# A nanobody against an SCP2 sterol-binding domain

The surface this nanobody covered was mostly helical: a patch of methionines, leucines and other small or greasy side chains, bordered by polar loops. It belonged to an SCP2 sterol-binding domain-containing protein from Aquidulcibacter sp.

Here is the target: MAYRRNTIASVPFASLEWGKALMERLNLNTAYARLAATWQGAVLFQDTETCRFLWLDIYEGKCRDVAAWTSTGDPATRDAPFVFRARTAVWRRLCEGTLHPTTALATRQLKVTGNMLQVMRYAQATVAMVKSAQEVSTSWT

And the starting nanobody: QVQLVESGGGLVQAGGSLRLSCAASGSTRPIFLYGWYRQAPGKQRELVAAILTEGRTDYADSVKGRFTLSRDNAKNTVYLQMNSLKPEDTAVYYCNVIAPYQYWGQGTQVTVSS

Numbering runs sequentially along each chain, without an antibody scheme. Every structure and binding change here was predicted by computer, and none was measured. Each mutant was built on the best design so far, which I'll call the template.

## L52->V and Q102->E

Once L52->V and Q102->E were made, the predicted interaction was about as strong as before. In CDR2, the shorter valine still rested against target M116. In CDR3, binder residue 102 only grazed target Q124, charged or not. With so little altered, the template stayed.

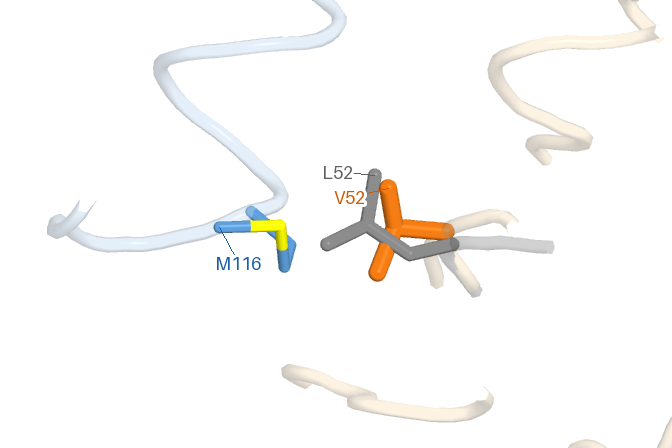
L52->V beside target M116, with the old side chain in gray, the new in orange and target residues in blue. In every panel, a dashed line is a polar contact in that particular model; the description keeps to bonds found in a majority of the models.

## A50->I

A50->I presumably made the binder far inferior to the template. This CDR2 alanine had nestled against target M116, L117 and M120. Isoleucine lost M116, the binder shifted, and its F32 came away from target L105 and V119. Despite a new backbone hydrogen bond to target R121, the larger side chain seemed too much for this space.

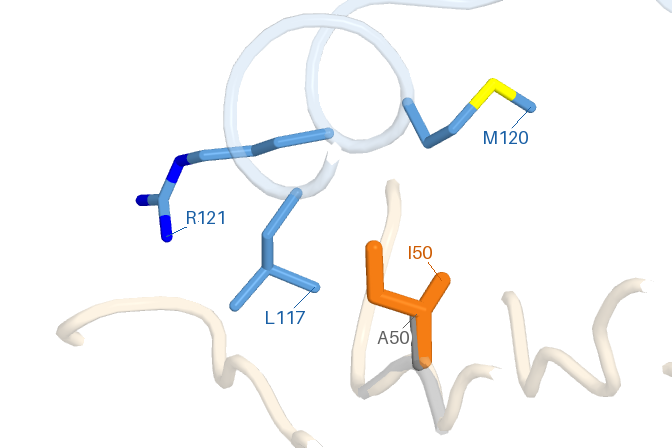
A50->I with target L117, M120 and R121, the old binder overlaid on the new pose.

## L33->I

Against the template, L33->I came out better in the prediction. Both side chains lay against target V119 and M120 from CDR1, and binder A50 and I98 actually lost a contact each. So the contacts don't explain the gain, though branching nearer the backbone may have suited this hydrophobic spot. This mutant became the template.

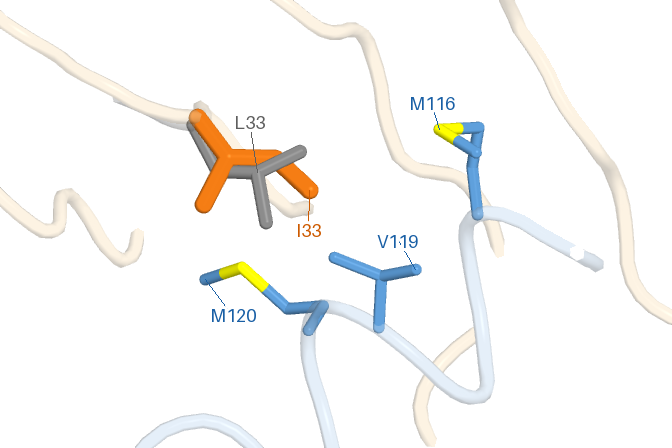
L33->I with target M116, V119 and M120.

## G35->M and D58->L

With G35->M and D58->L in place, the modelled interaction was badly undermined, and no reliable pose emerged. G35, in CDR1, had just brushed target M120. D58, in CDR2, had touched target N115 and M116 and hydrogen-bonded to the M116 backbone, which a leucine side chain cannot do. Crowding or that missing bond could have been responsible.

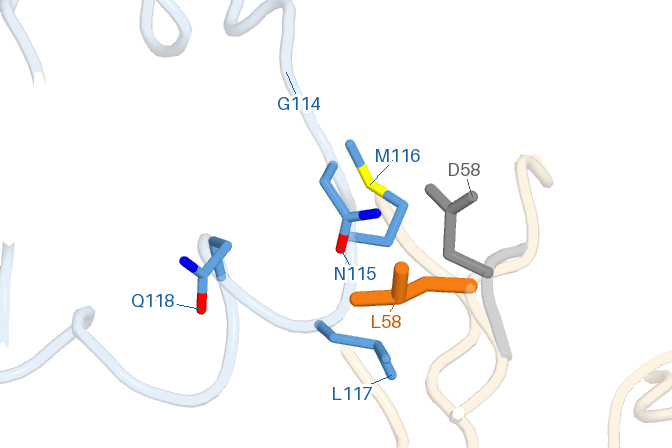
D58->L near target G114 through Q118, the mutant placed in the template's pose.

## R56->F and P100->L

R56->F with P100->L was expected to bind on par with the template. In CDR2, phenylalanine kept the contact with target M116 but lost arginine's hydrogen bond to the target's V112 backbone. In CDR3, leucine still touched target H100, while the backbone bond to target T102 passed to binder A99. Binder R29 gained a bond to target T103, so gains may have offset losses. The template stayed.

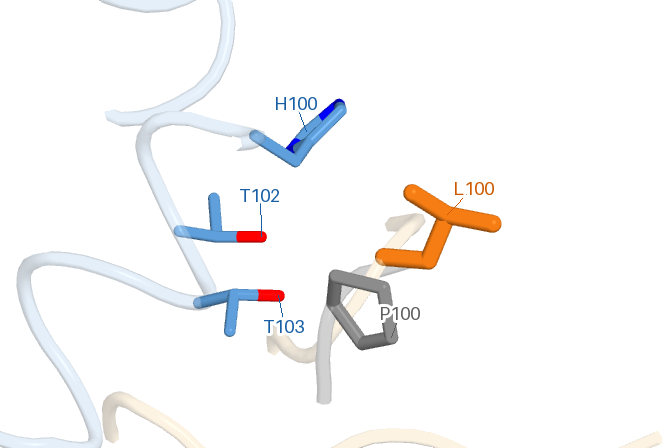
P100->L with target H100, T102 and T103.

## Y34->V and D58->Y

Next came Y34->V with D58->Y, computed to be far worse than the template. CDR1 residue 34 lost its faint touch on target M120. Tyrosine at 58 lay against target M116 and L117 without aspartate's hydrogen bond. Binder A50 lost both those partners while regaining M120, and binder E54 lost its salt bridge to target R108. CDR2 looked unsettled, but either mutation could have contributed.

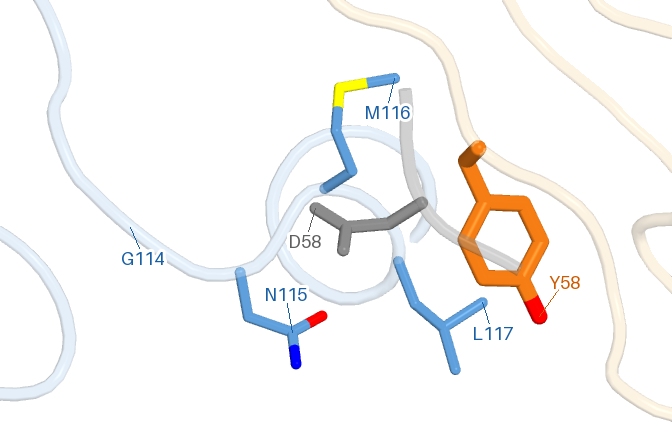
D58->Y with target G114, N115, M116 and L117.

## I98->G and Y101->G

Once CDR3 carried I98->G and Y101->G, the predicted interaction was strengthened. I98 had pressed against target T102 and M120, whereas Y101 had no lasting contact, and the glycines merely skimmed the target. Binder P100 lost its backbone bond, but CDR1 found new partners: R29 met target H100, P30 met T103, and F32 traded V119 for A123. Perhaps a leaner CDR3 let CDR1 settle in. Both mutations joined the template.

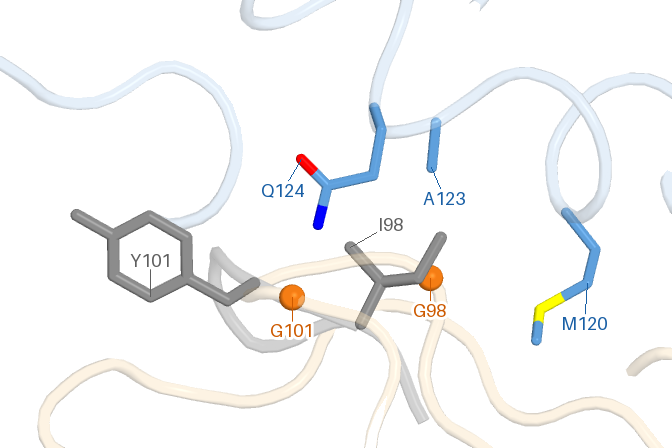
I98->G and Y101->G with target M120, A123 and Q124, the old binder overlaid on the new pose.

## F32->S and I33->H

F32->S with I33->H presumably left the binder far inferior, and the model could not place it with confidence. F32 had sat among target T102, L105, A106 and A123, and I33 against V119 and M120. Putting two polar side chains there probably removed much of the hydrophobic burial.

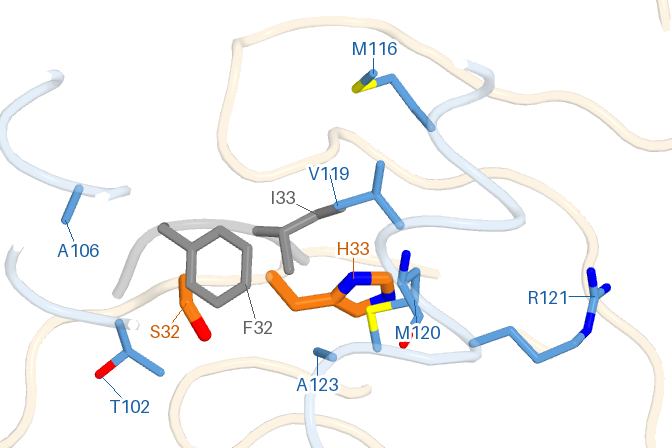
F32->S and I33->H with target residues including A106, V119 and M120, the mutant placed in the template's pose.

## Y34->I

Compared with the template, Y34->I was predicted to be worse. Either side chain made only glancing contact with target M120, so the contacts offer no explanation. The tyrosine may have supported the nanobody's own loops.

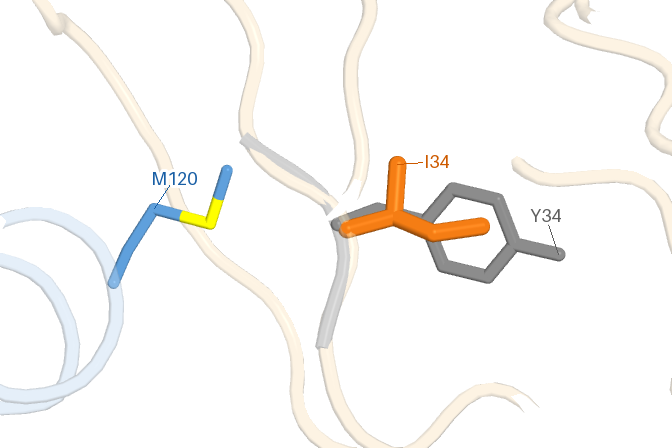
Y34->I beside target M120.

## G35->D and D58->P

With G35->D and D58->P, the computed interaction was severely weakened, leaving no trustworthy pose. Aspartate brought a charge to where glycine had brushed the target's nonpolar M120. Proline could not make D58's bond to the target's M116 backbone and might have distorted the strand. The two effects could not be separated.

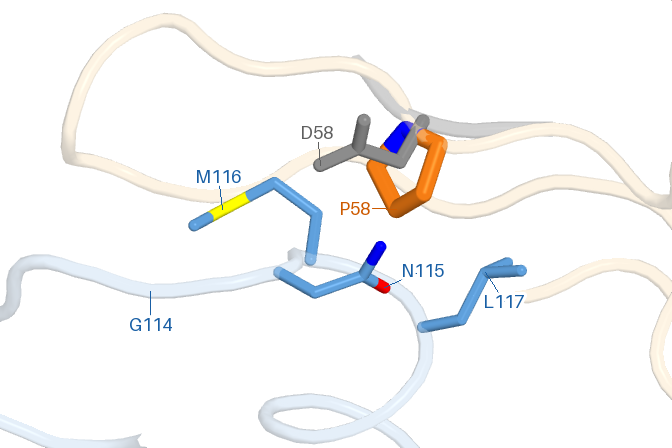
D58->P with target G114, N115, M116 and L117, the mutant placed in the template's pose.

## R56->L

For binding, R56->L presumably made the nanobody inferior to the template. Leucine kept target M116 but lost the bond to the V112 backbone, and binder P30 slipped off target T103. The bond probably helped, yet R56->F had lost it without a net cost, perhaps because the ring or the accompanying P100->L compensated.

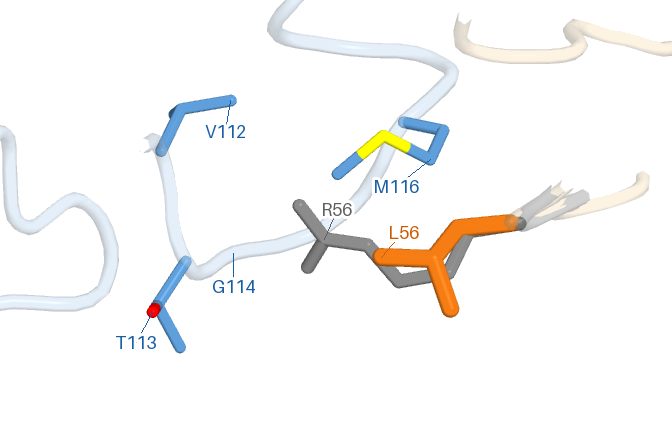
R56->L with target V112, T113, G114 and M116.

## F32->L and R56->I

F32->L with R56->I came out far worse in the model, with no dependable pose. Leucine was still hydrophobic, but perhaps too small to span target T102, L105, A106 and A123 as the ring had. Isoleucine also gave up arginine's ability to bond to target V112, so the loss cannot be pinned on F32 alone.

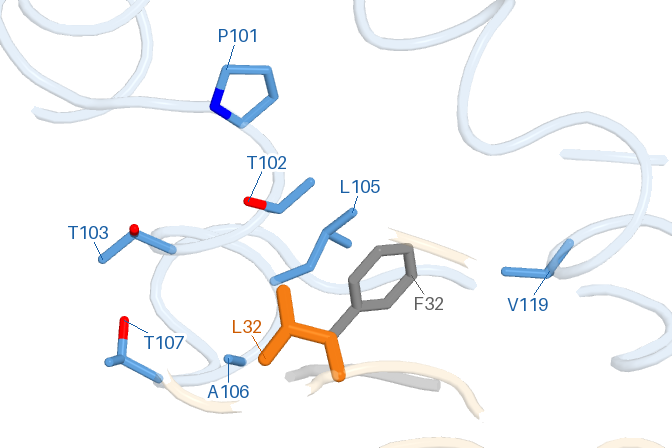
F32->L with target residues including T102, L105 and A106, the mutant placed in the template's pose.

## I33->Y and G35->F

Once I33->Y and G35->F were made, the predicted interaction fell sharply and the pose became uncertain. I33 had fitted against target V119 and M120, with G35 just reaching M120. Two aromatic rings likely overfilled that space.

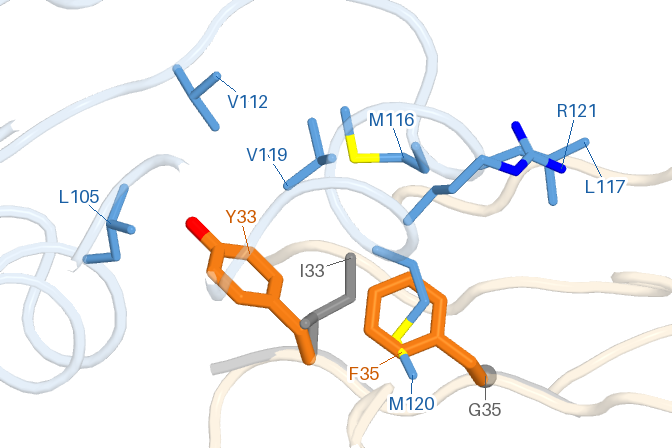
I33->Y and G35->F with target residues including V119 and M120, the mutant placed in the template's pose.

## G98->V and P100->V

G98->V with P100->V was expected to leave binding on par with the template. Both positions had only skimmed the target. Now V98 met target M120 and A123, while V100 touched target H100 and made a backbone bond to T102. But binder F32 lost target T102 and A123 as it regained V119, suggesting that the loops competed for the same surface. The template stayed.

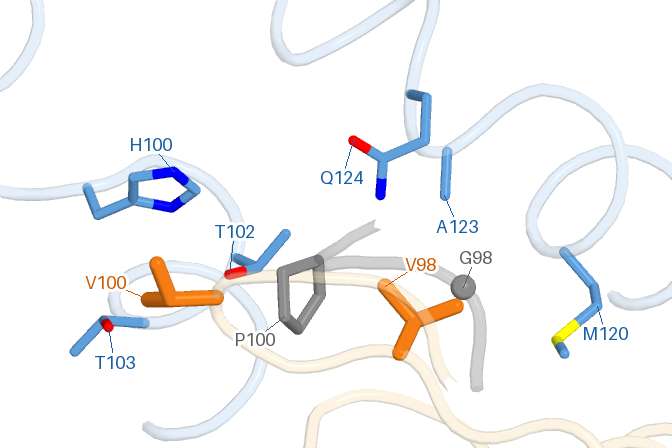
G98->V and P100->V with target H100, T102, T103, M120, A123 and Q124.

## T57->A and P100->E

Set against the template, T57->A with P100->E was predicted to be better. CDR2 residue 57 grazed target M116 before and after. Binder P100 had brushed target Q124, and glutamate made no persistent contact. The one gain was binder A99 against target A123. Removing proline may have let CDR3 relax, but neither mutation was tested alone. Both were kept.

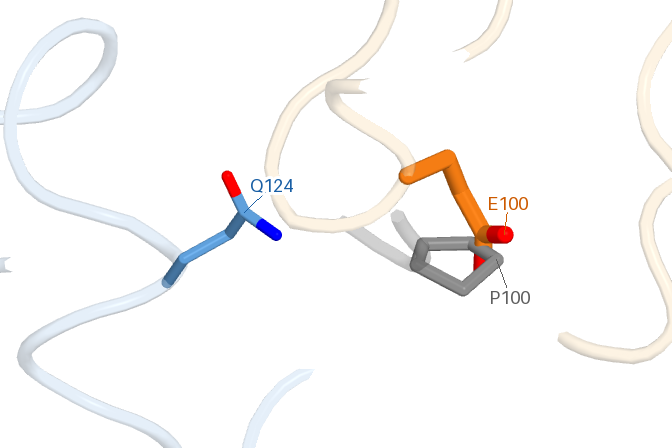
P100->E near target Q124.

## The resulting design

The best design carried L33->I, T57->A, I98->G, P100->E and Y101->G. Its interface was confidently modelled, and its predicted binding was far better than the start's.

Its sequence was: QVQLVESGGGLVQAGGSLRLSCAASGSTRPIFIYGWYRQAPGKQRELVAAILTEGRADYADSVKGRFTLSRDNAKNTVYLQMNSLKPEDTAVYYCNVGAEGQYWGQGTQVTVSS

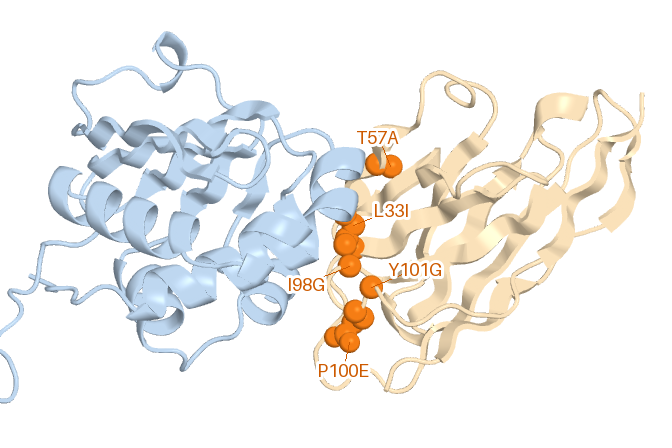
The final complex, with the target in pale blue, the binder in pale orange and the changed side chains as orange spheres.

## What this target wants

The predictions favored a close hydrophobic fit around target M116, L117, V119 and M120. On the binder, that meant isoleucine at 33 and a small alanine at 50, backed by framework Y37 and L47, with leucine or valine at 52. Next door, an aromatic F32 covered target T102, L105, A106 and A123, with binder R29 and P30 holding the edge.

At the polar rim, they favored keeping binder D58 and R56, which bonded to the target's backbone, and E54, which paired with target R108. In CDR3, small residues at 98 and 101 did well together, while position 100 accepted varied side chains.

The changes to avoid, by these predictions, were extra bulk at binder position 50, isoleucine in place of Y34, and leucine in place of R56. Every mutant that replaced F32, G35 or D58, or put a ring at 33, also fared far worse, though those changes always came in pairs and their individual costs remained unknown.